Interviewer: How does an antibody grip a site made largely of loops, where exposed backbone, polar side chains and charges lie beside a small hydrophobic patch? That is the problem posed by the yippee-like protein of Trypanozoon.

The target sequence is: MVQRIRVLHCGVDSYGCGHCGAYFCDKSDVISRNFNGKFGKAYLVSRCFNFYFGPAEEKELMTGKHIVRDAFCSNCDSYFGWTYDFAYEDKERYKVSRFVVERQLLQAIAAGPAAGS

The starting antibody Fv is: VH: DVQLQESGPSLVKPSQTLSLTCSVTGDSITSGSWSWIRKFPGNRLEYMGYVNSRGEAYYNPSLKSRISITRDTSKNQYYLDLNSVTTEDTATYYCANNRLDYWGQGTLVTVSA VL: DIVLTQSPATLSVTPGNSVSLSCRASQSVSIFTHWYQQKSHESPRLLIKYAKVLESGIPSRFSGSGSGTDFTLSINSVETEDFGMYFCQQSLRNQYTFGGGTKLEIK

Structure prediction before any mutation:
Amino acid sequence: MVQRIRVLHCGVDSYGCGHCGAYFCDKSDVISRNFNGKFGKAYLVSRCFNFYFGPAEEKELMTGKHIVRDAFCSNCDSYFGWTYDFAYEDKERYKVSRFVVERQLLQAIAAGPAAGS
Amino acid sequence: DVQLQESGPSLVKPSQTLSLTCSVTGDSITSGSWSWIRKFPGNRLEYMGYVNSRGEAYYNPSLKSRISITRDTSKNQYYLDLNSVTTEDTATYYCANNRLDYWGQGTLVTVSA
Amino acid sequence: DIVLTQSPATLSVTPGNSVSLSCRASQSVSIFTHWYQQKSHESPRLLIKYAKVLESGIPSRFSGSGSGTDFTLSINSVETEDFGMYFCQQSLRNQYTFGGGTKLEIK
Repeated sequence: MVQRIRVLHCGVDSYGCGHCGAYFCDKSDVISRNFNGKFGKAYLVSRCFNFYFGPAEEKELMTGKHIVRDAFCSNCDSYFGWTYDFAYEDKERYKVSRFVVERQLLQAIAAGPAAGS
Repeated sequence: DVQLQESGPSLVKPSQTLSLTCSVTGDSITSGSWSWIRKFPGNRLEYMGYVNSRGEAYYNPSLKSRISITRDTSKNQYYLDLNSVTTEDTATYYCANNRLDYWGQGTLVTVSA
Repeated sequence: DIVLTQSPATLSVTPGNSVSLSCRASQSVSIFTHWYQQKSHESPRLLIKYAKVLESGIPSRFSGSGSGTDFTLSINSVETEDFGMYFCQQSLRNQYTFGGGTKLEIK
């Protein structure tokens, strides 16, 4: 496994890892709050940082068959959600290359002082 | 399967540095995060800290500046250094992955004059 | 610091009966609570993660519940191999702490 570059947040309201606080995404990156995971409410987000993927797995979800990969925090290895590699149903293809983040596994990170504070 | 093995001295004198090695087999230490936990007499467990896949360390605040966790990726090992020990640091020391689902067998370290 | 208080300290049970072990946090830890078993001369073994999720390879007689401050580990029909120490652990915000443990012993 190659060493991953850490991405730091830019002083906006964001979500990070509930275990270690690593930055994952901005609150403005949330596309939908109407998802569910293993731990309750989940959010579909357009992009995510400071993660790595587990193996691709074919899964039968409530919205049909998909190929997904679990997402893990690159700072502490904690699971926090998944990504869609493929959606078998055309109406579900808007999720491909996007992330579902488990809200209960995140912590909110308030916008802070400018970088270097 | 990942396997972890602690090694190091079983006896350390007060004021010295306790130094332990964890040897990891079955996975590269650069692919994950690796932690140290200790168990005191009386069955109290304490999480000490971890080193991540980039080599950055994170510590239990209660150990303040006494603790250092480092690694050597060429040997697939990571290390615990605990400075200025007292008899209260007598414990069984475990290495584990940071998800805490793989643990070493533990090594008892006694701090005694 | 978040303190986890486990009760009872010791629980005596006849094999075949069911038990519940309590873990209470001094402040909310959401679902960031995990349960471990440790038998004599062994390393801790993860049983339950995130309050309710059974770890792979753990018998289904083990289950977890709770959220926030109050958590329970349940063992349905205790077997002789279940005796030993049980610890809860919280992992919120890099401030990982363990409970003091509950000893499960034969009655």

Designer: All structures and binding outcomes here are computed predictions, with nothing measured experimentally. Numbering is sequential along each chain. I call antibody residues heavy or light; all others belong to the target.

Interviewer: What happens with glutamate in place of heavy Arg54 and glutamine in place of heavy Arg99?

Designer: Predicted binding is greatly reduced. In the starting design, heavy Arg54 in CDR-H2 hydrogen-bonds to Ser74 and Asn75, and heavy Arg99 in CDR-H3 to the Asp77 backbone. Losing those bonds may matter, but the variant cannot be placed reliably.

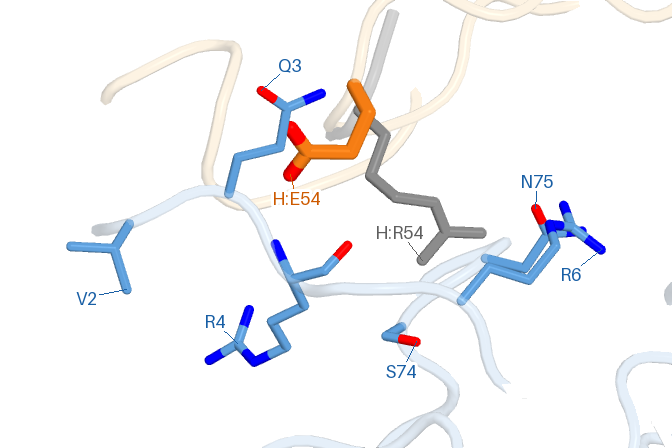
Glutamate in place of heavy Arg54, overlaid on the earlier pose near Arg6, Ser74 and Asn75, with the old side chain gray, the new orange and the target blue. Each close-up shows one of several predicted models, with close polar atoms joined by dashes; the discussion ignores those that don't recur across predictions.

Interviewer: And aspartate in place of heavy Ser33, with histidine in place of heavy Arg99?

Designer: That is predicted to be strongly deleterious. Heavy Ser33 in CDR-H1 hydrogen-bonds to Asp77, which another carboxylate might repel, although the new contacts are uncertain.

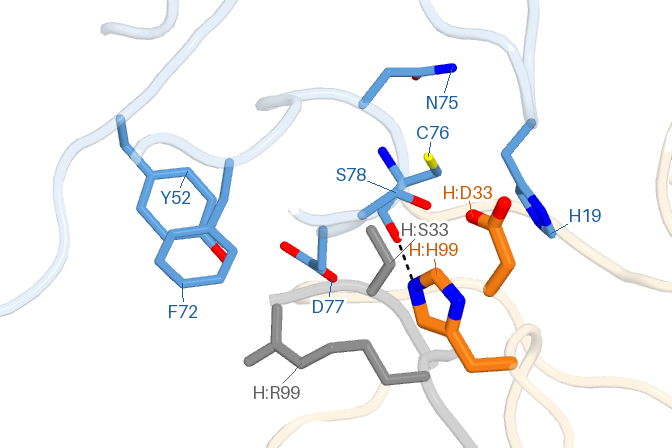
Aspartate in place of heavy Ser33 and histidine in place of heavy Arg99, with Cys76 and Asp77.

Interviewer: What about serine in place of light Lys52 and threonine in place of light Val53?

Designer: The pair is expected to reduce affinity. In CDR-L2, light Lys52 has no consistent partner, while light Val53 rests against Phe39. A hydroxyl may suit that ring less than a methyl, but no dependable pose emerges.

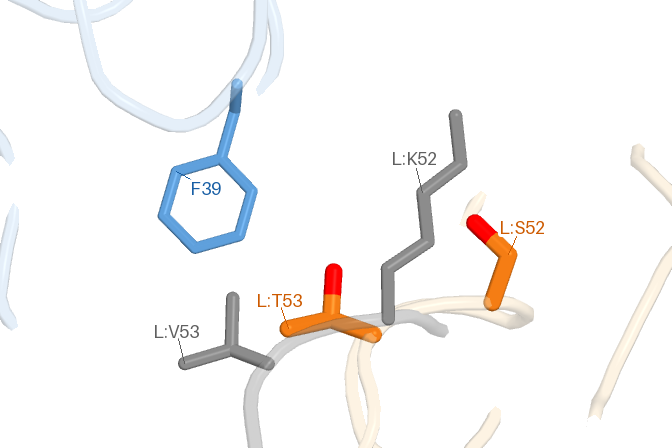
Serine in place of light Lys52 and threonine in place of light Val53, with Phe39.

Interviewer: Tyrosine in place of heavy Arg99, and glutamine in place of light Tyr96?

Designer: This variant is inferior by the score, so the starting design stays. It gives up the arginine bonded to Asp77 and a CDR-L3 ring that grazes His19. Where the replacements sit is unresolved.

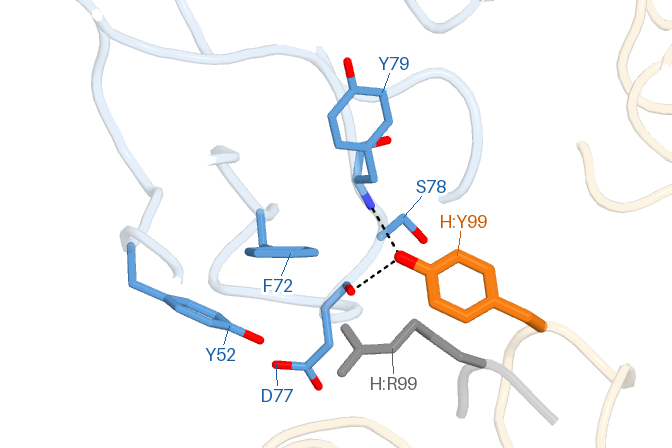
Tyrosine in place of heavy Arg99, with Tyr52, Phe72 and Asp77.

Interviewer: How about arginine in place of heavy Gly32 and asparagine in place of light Ser91?

Designer: Predicted binding is improved, and both changes carry forward. The glycine hardly reaches Asp77, whereas heavy Arg32 lies against it and target Tyr52, bringing positive charge near the acid. Light Asn91 keeps the hydrogen bonds to His19 and adds packing. Either gain might outweigh the bond heavy Ser33 loses to Asp77.

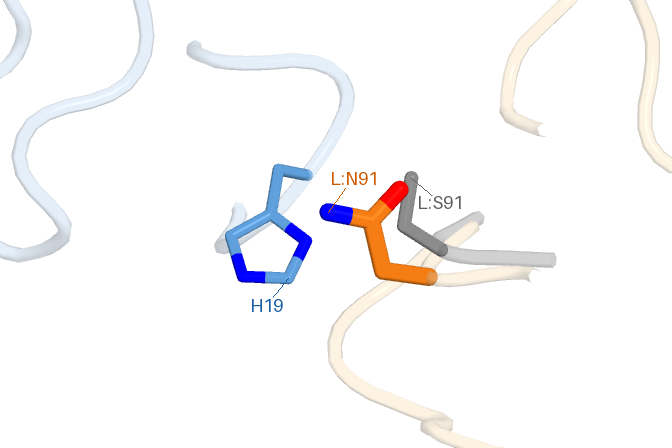
Asparagine in place of light Ser91, with His19.

Interviewer: What follows from serine in place of light Arg93 and leucine in place of light Tyr96?

Designer: They are predicted to be neutral and are not kept. Light Ser93 preserves the backbone pairing with Gly18 and His19 but drops a bond to Gln107, and light Leu96 loses the tyrosine's hold on His19. Heavy Ser33 regains its Asp77 bond, perhaps compensating.

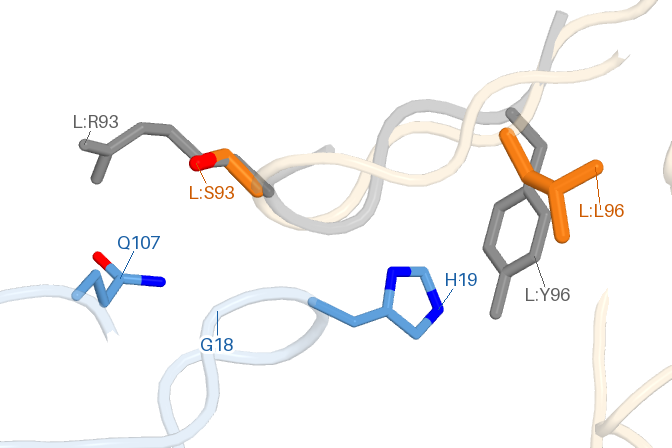
Serine in place of light Arg93 and leucine in place of light Tyr96, with Gly18, His19 and Gln107.

Interviewer: And asparagine in place of light Arg93, with tryptophan in place of light Tyr96?

Designer: This is expected to enhance affinity and becomes the best design so far. Light Asn93 retains both the backbone pairing and the Gln107 bond. Light Trp96 hydrogen-bonds to the His19 backbone and packs against His19 and Cys76, so its larger ring may help by bridging two target loops.

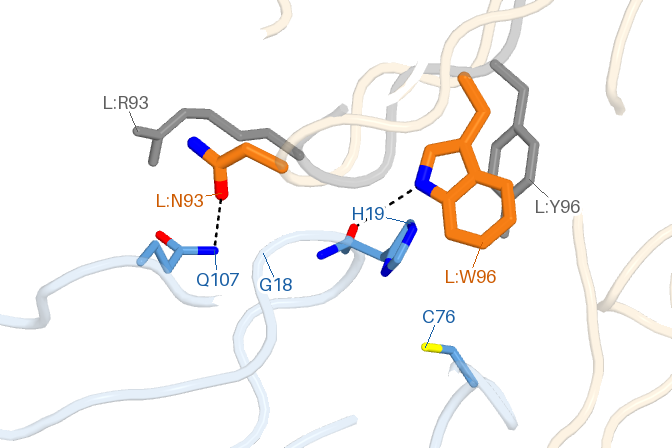
Asparagine in place of light Arg93 and tryptophan in place of light Tyr96, with His19, Cys76 and Gln107.

Interviewer: Tryptophan in place of heavy Arg54, and threonine in place of light Asn93?

Designer: Predicted binding falls sharply. Heavy Trp54 removes a positive charge near Arg6 and spreads across Arg4, Ile5 and their neighbors. However, light Thr93 loses the backbone pairing and the Gln107 bond, and light Asn94 loses its backbone bond to His19. The added packing apparently cannot replace these.

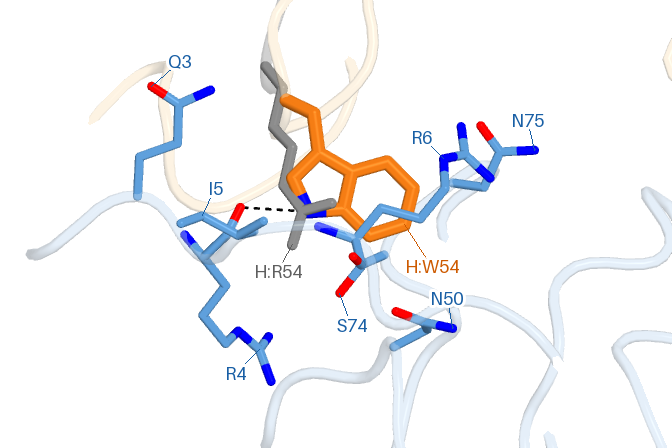
Tryptophan in place of heavy Arg54, with Arg4, Ile5 and Arg6.

Interviewer: What about asparagine in place of heavy Arg99 and methionine in place of light Val53?

Designer: They are predicted to destabilize the complex greatly. Heavy Asn99 still holds Asp77 but lacks the arginine's contacts with target Tyr52 and Phe72, suggesting that reach matters. Light Met53 keeps Phe39 and adds Lys38, though its own effect cannot be separated.

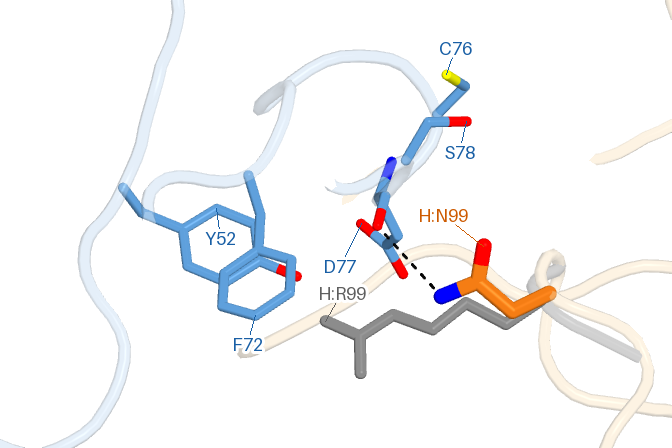
Asparagine in place of heavy Arg99, with Tyr52, Phe72 and Asp77.

Interviewer: Valine in place of heavy Arg32, with lysine in place of heavy Tyr58?

Designer: That variant is far inferior by the score. Heavy Val32 touches Asp77 but no longer target Tyr52. Heavy Tyr58 in CDR-H2 gives Asn75 both packing and a hydrogen bond, while the flexible lysine finds no lasting partner.

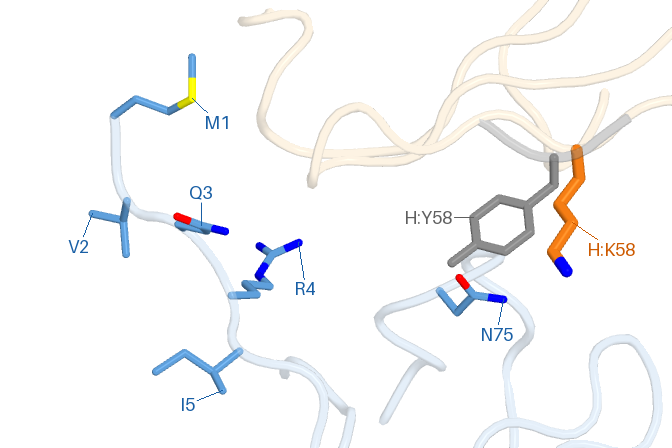
Lysine in place of heavy Tyr58, with Arg4 and Asn75.

Interviewer: How do histidine in place of heavy Ala57 and aspartate in place of heavy Asn98 fare?

Designer: They are expected to reduce affinity substantially. Heavy position 57 makes no regular contact either way. Heavy Asn98 hydrogen-bonds to the Cys76 backbone; aspartate loses that bond, perhaps because it lacks a donor and puts negative charge near Asp77. The antibody also shifts, and heavy Arg32 loses its packing.

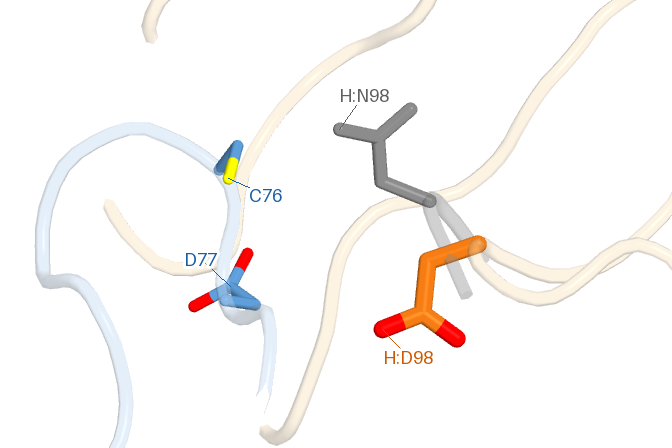
Aspartate in place of heavy Asn98, with Cys76 and Asp77.

Interviewer: And isoleucine in place of light Tyr50, with valine in place of light Leu92?

Designer: Predicted binding is reduced. Light Ile50 in CDR-L2 still covers the hydrophobic Phe39 and Leu105 but loses the tyrosine's contact with His19, a plausible cause. Light position 92 only brushes the target in either form.

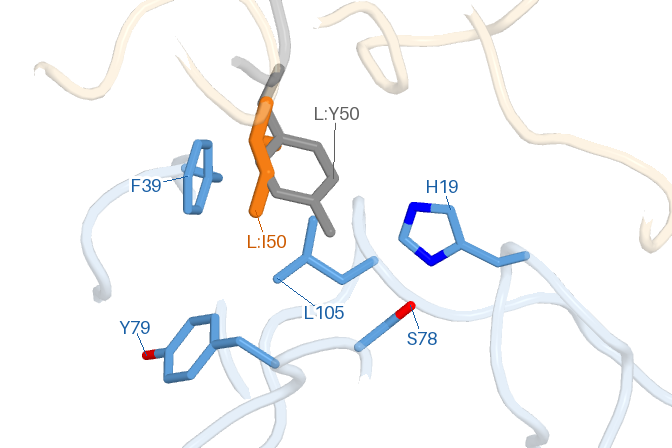
Isoleucine in place of light Tyr50, with His19, Phe39 and Leu105.

Interviewer: What about leucine in place of light Phe32 and tyrosine in place of light Leu92?

Designer: The pair is predicted to be beneficial and is kept. Light Leu32 in CDR-L1 meets Gly18, His19 and Leu105 as phenylalanine does, and light Tyr92 remains peripheral. Light Ser30 gains a hydrogen bond to the Gln104 backbone, while light Tyr50 loses one to His19. These contacts do not clearly explain the gain.

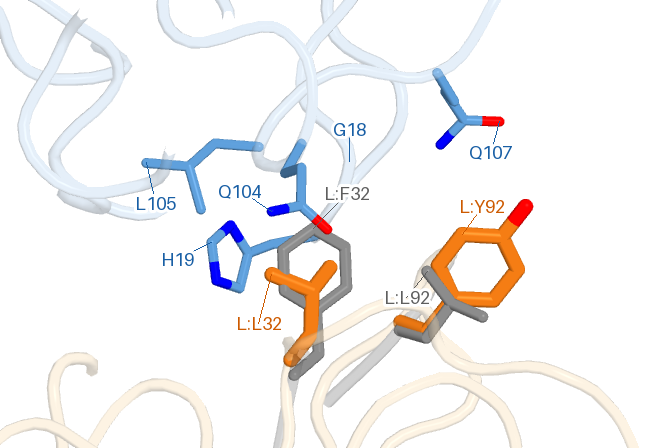
Leucine in place of light Phe32 and tyrosine in place of light Leu92, with Gly18, His19 and Leu105.

Interviewer: Threonine in place of heavy Ser33, and serine in place of heavy Tyr50?

Designer: This is predicted to be deleterious relative to the best design so far. Heavy Thr33 keeps the serine's contacts. Small heavy Ser50 loses the tyrosine's grip on Asn75 and Cys76, and heavy Tyr58 also lets go of Asn75, suggesting that one ring supports the other.

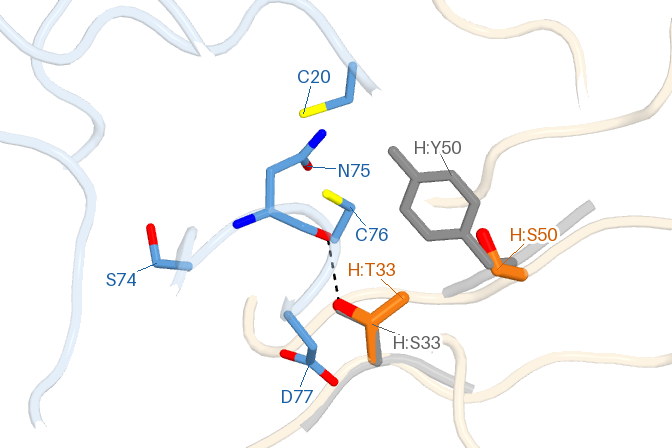
Threonine in place of heavy Ser33 and serine in place of heavy Tyr50, with Asn75, Cys76 and Asp77.

Interviewer: How about aspartate in place of heavy Ser53 and valine in place of heavy Arg99?

Designer: Predicted binding is much reduced. Heavy position 53 only skims Ser74 either way. Heavy Val99 touches Asp77, but its short, nonpolar side chain loses the arginine's hydrogen bonds and its packing on Phe72.

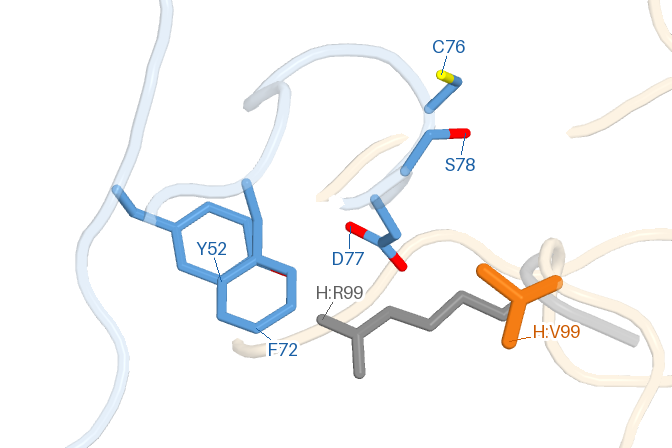
Valine in place of heavy Arg99, with Tyr52, Phe72 and Asp77.

Interviewer: Which design comes out best overall?

Designer: The one carrying heavy Arg32 with light Leu32, Asn91, Tyr92, Asn93 and Trp96. It is far superior to the start by the score, and its interface is confidently predicted.

Its sequence is: VH: DVQLQESGPSLVKPSQTLSLTCSVTGDSITSRSWSWIRKFPGNRLEYMGYVNSRGEAYYNPSLKSRISITRDTSKNQYYLDLNSVTTEDTATYYCANNRLDYWGQGTLVTVSA VL: DIVLTQSPATLSVTPGNSVSLSCRASQSVSILTHWYQQKSHESPRLLIKYAKVLESGIPSRFSGSGSGTDFTLSINSVETEDFGMYFCQQNYNNQWTFGGGTKLEIK

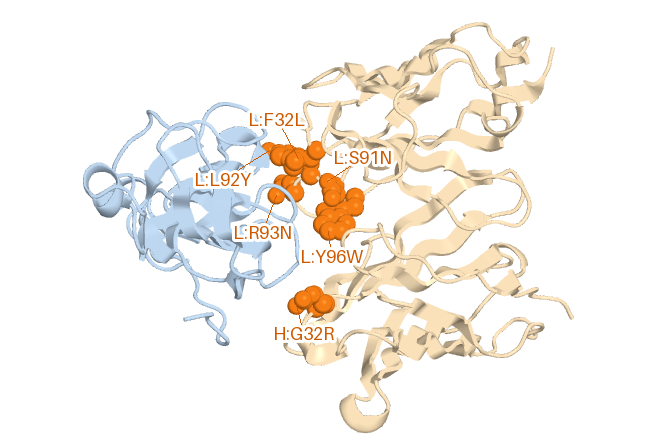
The whole final complex, with the target pale blue, the antibody pale orange and the changed side chains as orange spheres.

Interviewer: So what does this target want from a binder?

Designer: The changes come in pairs, so individual preferences are inferences. Around Asn75, Cys76 and Asp77, the predictions favor tyrosines at heavy 50 and 58, a neutral amide at heavy 98, and arginines at heavy 32 and 99 that also reach target Tyr52.

Around His19, they favor asparagines at light 91 and 93, tryptophan at light 96, and intact backbone pairing through light 93 and 94. For the Phe39 and Leu105 patch, they favor hydrophobic side chains at light 31, 32 and 53, with light Tyr50 extending to His19.

They disfavor replacing heavy Arg99, removing those tyrosine rings, adding acids beside the loop from Ser74 to Asp77, and trading backbone hydrogen bonds for bulk elsewhere.